Designing a minibinder against a yeast SCP2 domain

The target was an SCP2 domain-containing protein from Saccharomycetales, the budding yeasts.

Target sequence: MSFKTTAPLNGLAKALESDKALRSSSIKQADSVIQFVVKNKEGETKAWKLDLKEAGTLKEISEPSDADISIAVKDADLNKLINGKTSAQKLFMSGKLKVKGNVMKAAIVEKILQKAKPPKAKL

Starting minibinder, 75 residues: SPYADRPPTKAEREFQEYAFGRMARDGKDNPEVQKKASEVLNEYFDLRVAGKLSDKKLKSIMRRFDAVFEEAARQ

Predicted structure:
């Protein structure tokens, strides 16, 4: 696959679908519709909608729509974020994370994204 | 990549640290302030990445960033 983040994001989507406690707590923490546009090294993009306002779902989408928070990021950087190798603050301060909407919510989104790694050992 | 690891100047580093600190303290529990301040920061980073962040433009950014909080304080 040309996107490293597809597998962990699909895992988070399944976790939100099957784990009511995770879904409910994530909605409480974020209370937002978040959209991601992820660009890989070939310049291709993939978009995702993380609805943590009502539905508690994560879905790949074909075209961007309105969201409370819109995030543009490279696939490699998002992968590092999910794996705890960097932080939303570090990415934003270096210009690698572009946030439309409330930048302060990026830290909350980071914590939720990091729950996408139940099969991976924490290091 | 043109976005890779160019170190900030002293002025840029000071503004970045100040800006995040102020958002955390003075924008706490005010999503509209956080959103408006974030828009100024996104413009700042866009200009920096494009190599278009002159000293004059940085001062303008800093004034506009501060204005977001000053306006909110008068509500």
């Amino acid at each position: 696959m040309s996107f490293k983040t597809t597998a962990p994001l699909n895992g988070l989507a399944k976790a939100l679908e099957s784990d009511k406690a995770l879904r409910s707590s994530s909605i409480k923490q974020a209370d937002s519709v978040i959209q991601f546009v992820v660009k890989n090294k070939e310049g291709e993009t993939k978009a995702w909608k993380l609805d943590l306002k009502e539905a508690g779902t994560l879905k790949e989408i074909s075209e961007p729509s309105d969201a409370d928070i819109s995030i543009a990021v490279k696939d490699a950087d998002l992968n590092k974020l999910i794996n705890g190798k960097t932080s939303a603050q570090k990415l934003f301060m270096s210009g690698k994370l572009k946030v439309k909407g409330n930048v302060m919510k990026a830290a909350i989104v980071e914590k939720i994204l990091q729950k996408a790694k139940p099969p991976k050992a924490k290091l | 990549s043109p976005y890779a690891d160019r170190p900030p100047t002293k002025a840029e580093r000071e503004f970045q640290e100040y800006a995040f600190g102020r958002m955390a303290r003075d924008g706490k529990d005010n999503p509209e302030v956080q959103k408006k301040a974030s828009e100024v920061l996104n413009e700042y980073f866009d200009l920096r990445v494009a190599g278009k962040l002159s000293d004059k433009k940085l001062k303008s950014i800093m004034r506009r960033f501060d204005a977001v909080f000053e306006e909110a304080a008068r509500q």

The site ran from target Ala88 to Ala107. Helices supplied Gln89, Phe92, Met93, Val103 and Met104, and between them lay loops and a short strand containing Val99. Binder helix 1 brought Phe20 and Met23 to this surface, and helix 2 lay along it from Gln34 to Asp46.

All structures and outcomes here were computed predictions, not measurements. Each design was made from, and compared with, the best so far, called the reference.

Design 1. S1W left predicted binding essentially unchanged. Binder Ser1, in the N-terminal loop, had made no stable contact with the target, and the tryptophan variant could not be docked with confidence. Nothing suggested that the large ring had found a partner, and the starting design remained the reference.

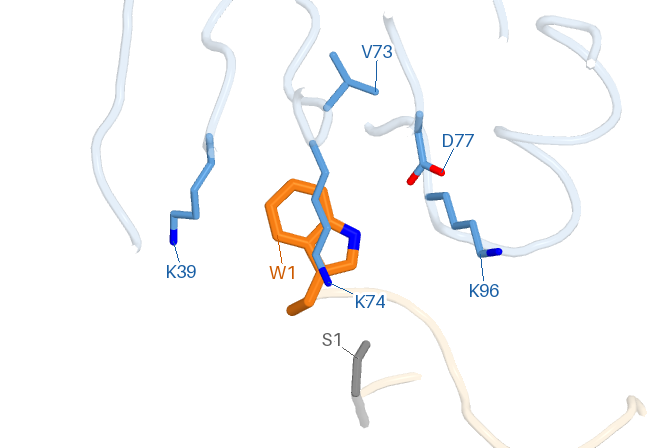
S1W overlaid on the earlier pose near target Lys39, Val73, Lys74, Asp77 and Lys96, with the old side chain gray, the new one orange and target residues blue. The close-ups each come from a single predicted structure, whose polar contacts are dashed; a bond that most other predictions lack is treated as absent in the text.

Design 2. F20Q+F45Y ranked worse and was dropped. Binder Phe20 in helix 1 had rested on target Gln89 and Phe92, and Phe45 in helix 2 on Phe92 and Gly95. Both mutations added polarity around the same target ring, which may have weakened hydrophobic packing, but the variant had no reliable pose to confirm that.

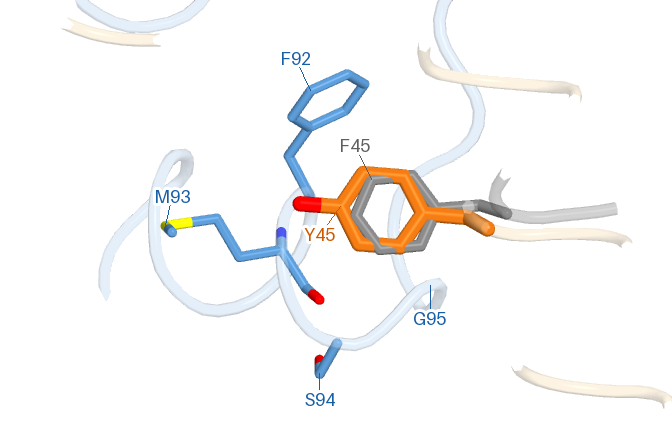
F45Y beside target Phe92, Met93, Ser94 and Gly95.

Design 3. M23Q+Q34H underperformed in silico and was set aside. Binder Met23 in helix 1 and Gln34 in helix 2 had both leaned on target Met104, with Gln34 also hydrogen-bonding to Asn102. Glutamine is plausibly a poorer partner for a methionine than another methionine is, though the uncertain pose left the cause open.

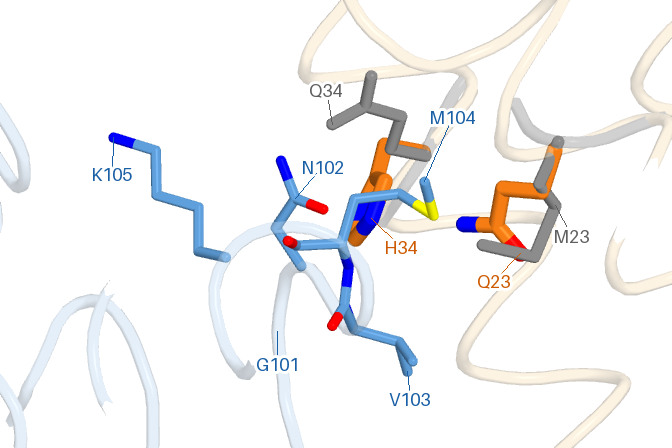
M23Q+Q34H overlaid on the earlier pose near target Asn102, Val103 and Met104.

Design 4. Y3F+F45N was predicted to bind better and became the reference. Binder position 3, in the loop, made no lasting contact before or after. At position 45, asparagine gave up the packing on target Gly95, stayed against Phe92 and added a hydrogen bond to its backbone. An amide able to satisfy an exposed main-chain group was the likelier source of the gain, although the mutations were not tested apart.

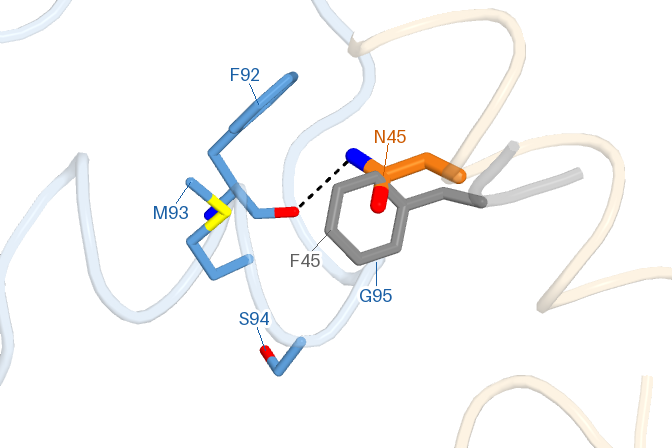
F45N with target Phe92, Met93, Ser94 and Gly95.

Design 5. With A4L+Q34M, predicted binding was about the same, and the reference stood. Binder loop position 4 only grazed target Ser94 as either residue. Met34 kept the packing on target Met104 but could not retain the hydrogen bond to Asn102. The pose shifted, bringing binder Phe20 onto Met104 and taking Ser38 off Val103, so gains and losses may have cancelled.

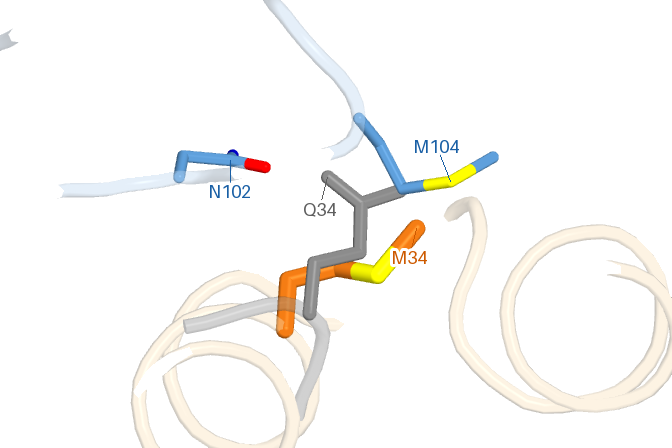
Q34M next to target Asn102 and Met104.

Design 6. S38N ranked much worse and was discarded. Binder Ser38, in helix 2, had nestled against target Asn102 and Val103 and hydrogen-bonded to the Val103 backbone. No trustworthy pose emerged for the variant. Since asparagine can also form hydrogen bonds, the trouble was probably its size or geometry, so close to the target's main chain.

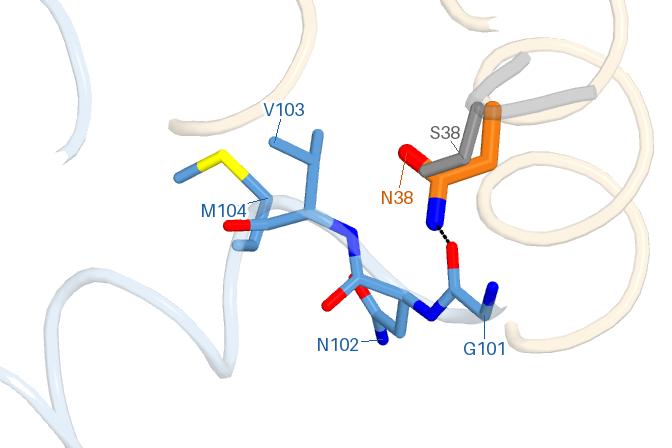
S38N beside target Gly101, Asn102, Val103 and Met104.

Design 7. F20W outperformed the reference in silico and replaced it. In that reference, binder Phe20 had touched target Gln89, Met93 and Val103. Tryptophan left Met93, kept Gln89 and Val103, reached Met104 and Ala107, and formed a hydrogen bond to Gln89. The indole seemed well matched to this patch, offering a broad face to the nonpolar residues and an NH to the polar rim.

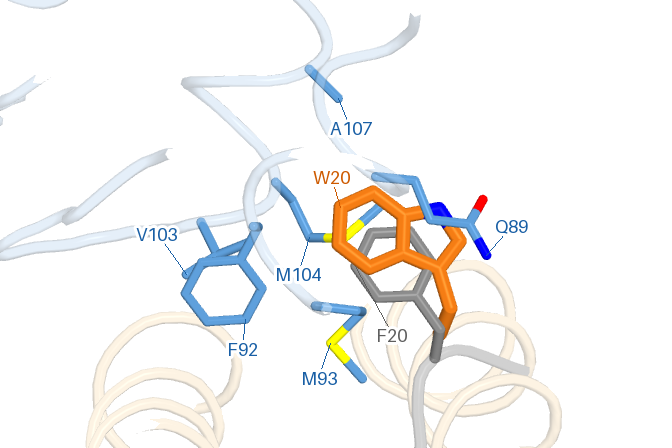
F20W among target Gln89, Phe92, Met93, Val103, Met104 and Ala107.

Design 8. F3H+S38M was predicted to weaken binding greatly and was rejected. Binder position 3 still had no stable contact. Met38 packed on target Phe92 and Val103 but lost serine's backbone hydrogen bond. Binder Gln34 came off target Met104 and Asn42 off Phe92, while Tyr44 gained Met93 and Asn45 gained Gly95. As in design 6, a larger residue at position 38 was the likely problem.

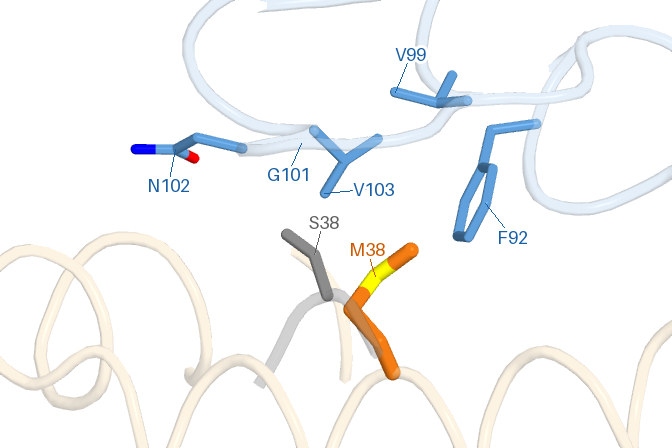
S38M with target Phe92, Val99, Gly101, Asn102 and Val103.

Design 9. M23Y+R48N reduced predicted binding and was not kept. Binder Tyr23 preserved methionine's packing on target Met104, added Val103, and hydrogen-bonded to Asn102 and the Met104 backbone. Farther along the site, binder Arg48 in helix 2 had hydrogen-bonded to the backbone of target Met93, whereas the shorter asparagine merely brushed Ser94. Binder Asn45 also left Met93. Losses there may have outweighed the tyrosine's contacts and new ones from the N-terminal loop.

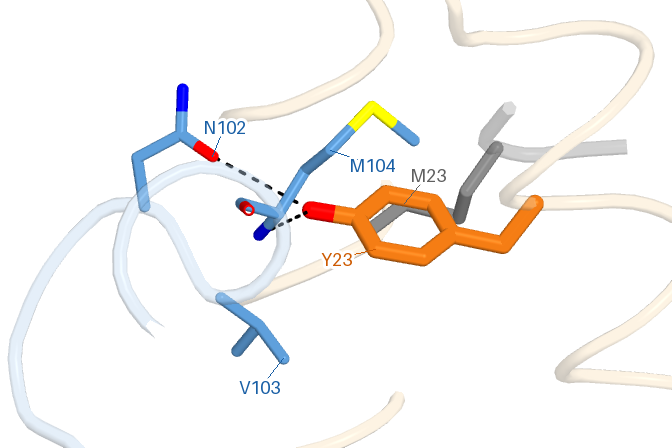
M23Y against target Asn102, Val103 and Met104.

Design 10. F3Y+R48N also ranked worse, leaving the reference in place. Binder Tyr3 found target Val73, where phenylalanine had held no contact, but Asn48 lost the bond to the Met93 backbone and gained nothing. Target Phe92 picked up binder Trp20 and lost Asn42. The mutation shared with design 9 suggested that arginine's reach mattered, though R48N was never tried alone.

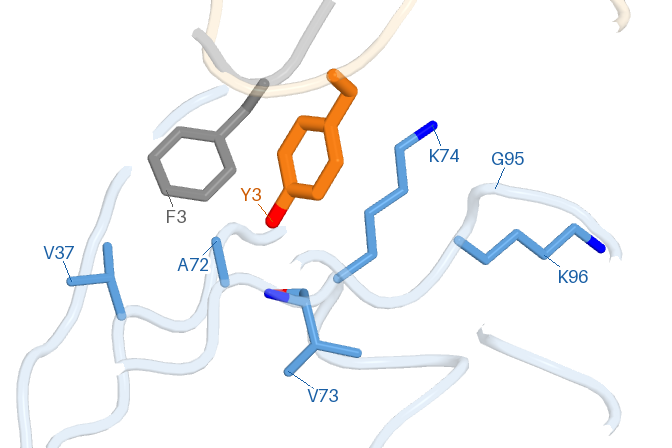
F3Y near target Ala72, Val73 and Lys74, with the old binder overlaid on the new pose.

Design 11. For A24F+N42F, predicted binding was sharply reduced, and the pair was dropped. Binder Phe24 in helix 1 packed on target Met104, which alanine had hardly reached. In helix 2, Asn42 had touched target Phe92 and hydrogen-bonded to the Val99 backbone; phenylalanine instead lay over Lys98, Val99 and Lys100. The pose moved, and the hydrogen bonds from binder Trp20 to Gln89 and Asn45 to Phe92 disappeared. The added rings apparently did not fit the earlier arrangement.

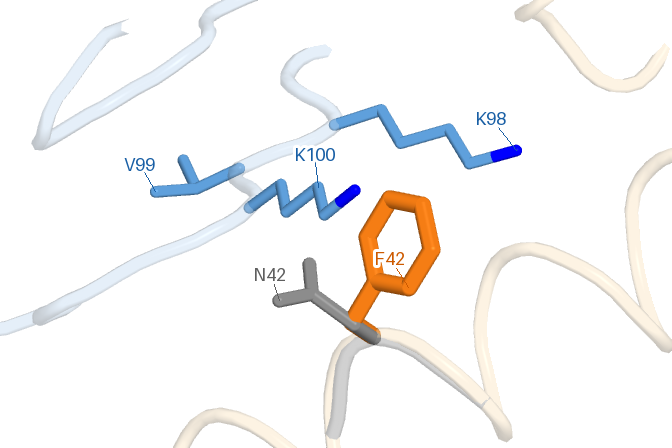
N42F by target Lys98, Val99 and Lys100, with the old binder overlaid on the new pose.

Design 12. V49N was predicted to bind worse and was not adopted. Binder Val49, in helix 2, had only skimmed target Ser94 and Gly95. Asparagine met Lys98 in a shifted pose, where the binder's N-terminal loop gained contacts but Ser38 lost its packing on Val103, and Leu41 and Asn42 theirs on Phe92. Peripheral contacts seemed a poor exchange for central ones.

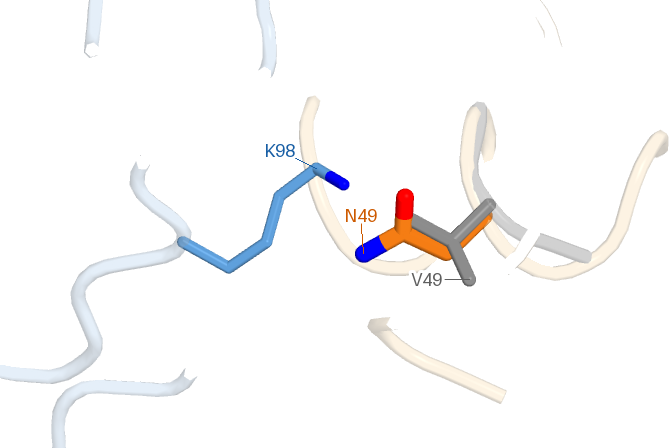
V49N near target Lys98, with the old binder overlaid on the new pose.

Design 13. P31K+D46W underperformed by a wide margin in silico and was discarded. Both positions lay in binder helix 2. Pro31 had been in marginal contact with target Asn102, and Asp46 had formed a salt bridge with Lys98; neither replacement engaged the target. Binder Asn42 also lost its bond to the Val99 backbone. Removing the charge pair may have loosened the hold on that strand, though the proline's loss could have contributed.

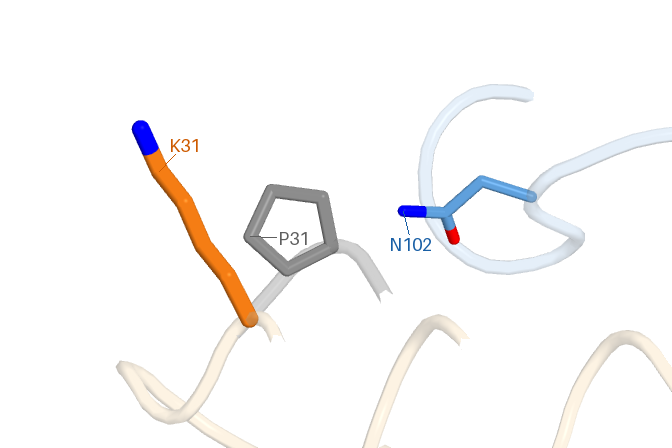
P31K near target Asn102.

Design 14. K35N+N42F ranked far below the reference, which was retained. Binder Lys35 in helix 2 had scarcely met target Gly101 and Asn102, and asparagine gained a hydrogen bond to Asn102. Phe42 sat on target Val99 and Lys100, again without the Val99 backbone bond or the Phe92 contact. Together with design 11, this pointed to a poor match between an aromatic ring and the strand's polar edge.

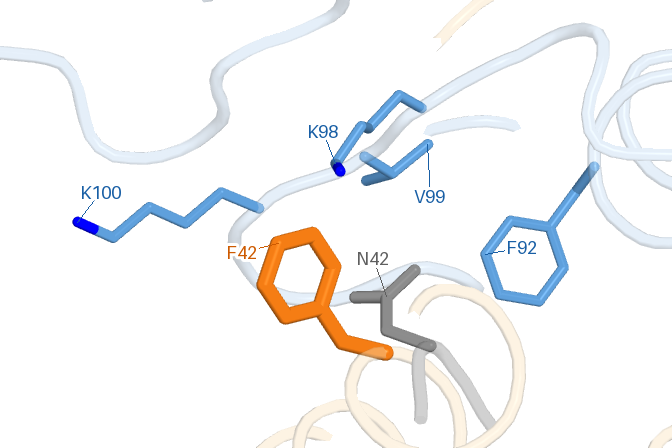
N42F with target Phe92, Lys98, Val99 and Lys100.

Design 15. Q34H+V49F was predicted to bind much worse and was set aside. Binder His34 reproduced glutamine's hydrogen bond to target Asn102 and its packing on Asn102 and Met104. Phe49 exchanged valine's light touch on Ser94 and Gly95 for Lys98. The pose shifted, separating binder Ser38 from Val103 and Asn42 from Phe92. The resemblance to design 12 cast suspicion on position 49, without clearing the histidine.

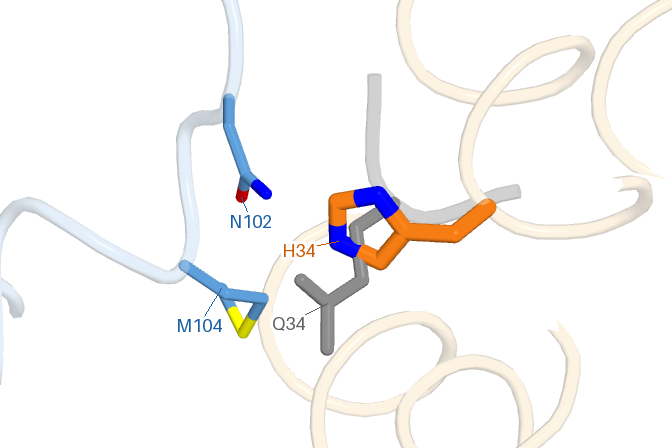
Q34H beside target Asn102 and Met104.

Design 16. D5Y reduced predicted binding, so the aspartate stayed. Binder Asp5, in the N-terminal loop, had formed a salt bridge with target Lys96, while tyrosine made no persistent contact. Losing that charge pair was the simplest explanation, even though it lay outside the binder's helices.

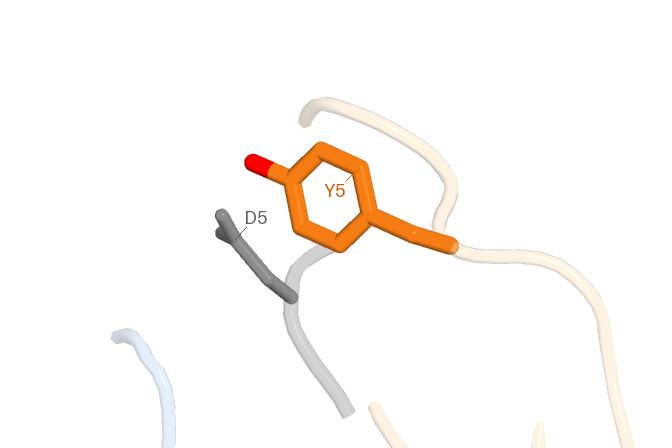
D5Y, with the old binder overlaid on the new pose and no target residue close enough to draw.

Design 17. N42M ranked worse and was not carried forward. Binder Met42 kept asparagine's contact with target Phe92 and added Lys98, but lost the hydrogen bond to the Val99 backbone. New packing from binder Met23 on Val103 and Lys35 on Gly101 did not compensate. This single mutation supported the inference that position 42 needed a polar group for the strand.

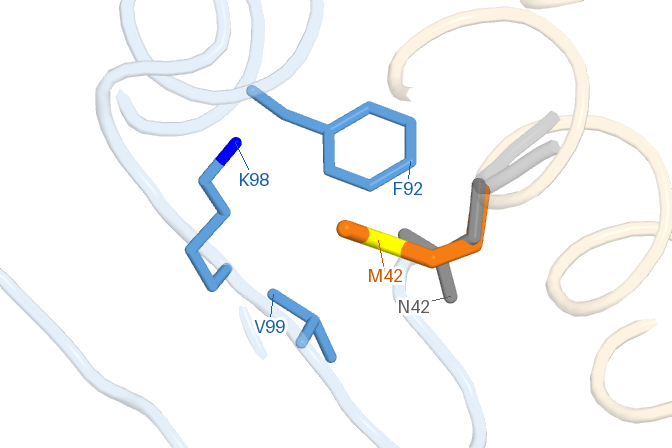
N42M with target Phe92, Lys98 and Val99.

Design 18. R13L+N45R improved predicted binding and became the reference. Binder position 13, in helix 1, had no stable target contact as either residue. Arg45 kept asparagine's hydrogen bond to the target Phe92 backbone and its packing on Met93, and added packing on Phe92 and Gly95. Binder Trp20 also gained Ala88 and Phe92, and Tyr44 gained Met93. Arginine plausibly combined a long packing surface with a hydrogen-bond donor, although a contribution from Leu13 could not be excluded.

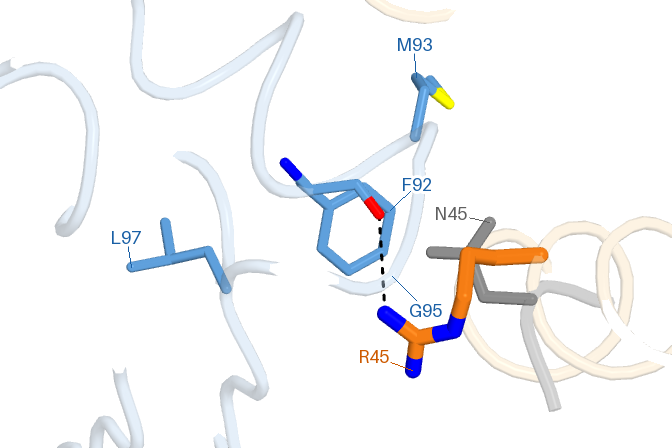
N45R against target Phe92, Met93, Gly95 and Leu97.

Design 18 was the best overall. Carrying Y3F+R13L+F20W+F45R relative to the start, it ranked far better, and its predicted interface was confident.

Final sequence: SPFADRPPTKAELEFQEYAWGRMARDGKDNPEVQKKASEVLNEYRDLRVAGKLSDKKLKSIMRRFDAVFEEAARQ

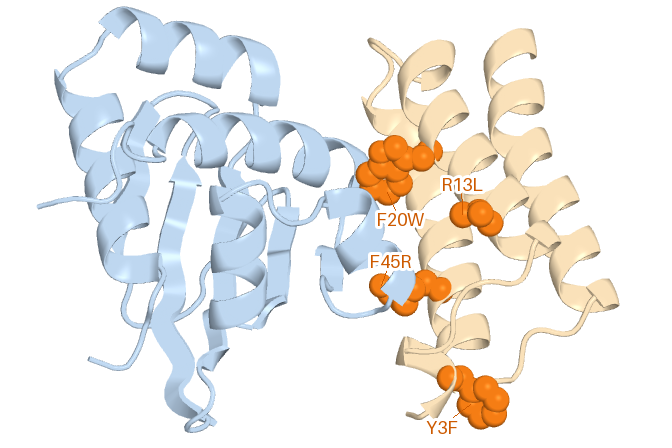
The final complex, with the target pale blue, the binder pale orange and side chains that differ from the start as orange spheres.

The predictions favored a binder that covered the target's nonpolar surface while hydrogen-bonding to the backbone beside it. Tryptophan at binder position 20 spanned target Ala88, Gln89, Phe92, Val103 and Met104, supported by binder Met23 on Met104, Leu41 on Phe92 and Met93, and Gln16 and Tyr44 on Met93. Along helix 2, the preferred residues were a small serine at 38 for the Val103 backbone, asparagine at 42 for the Val99 backbone, and a donor at 45, best of all arginine in the designs tried, for the Phe92 backbone. Binder Gln34 bridged target Asn102 and Met104, though its hydrogen bond appeared dispensable.

The predictions also favored keeping binder Asp5 and, less certainly, Asp46 and Arg48, whose polar contacts appeared in earlier references. They argued against enlarging position 38, putting hydrophobic residues at 42, or replacing Val49 with asparagine or phenylalanine. New contacts at the margins tended to rank poorly when they came at the cost of those around target Phe92, Val99 and Val103.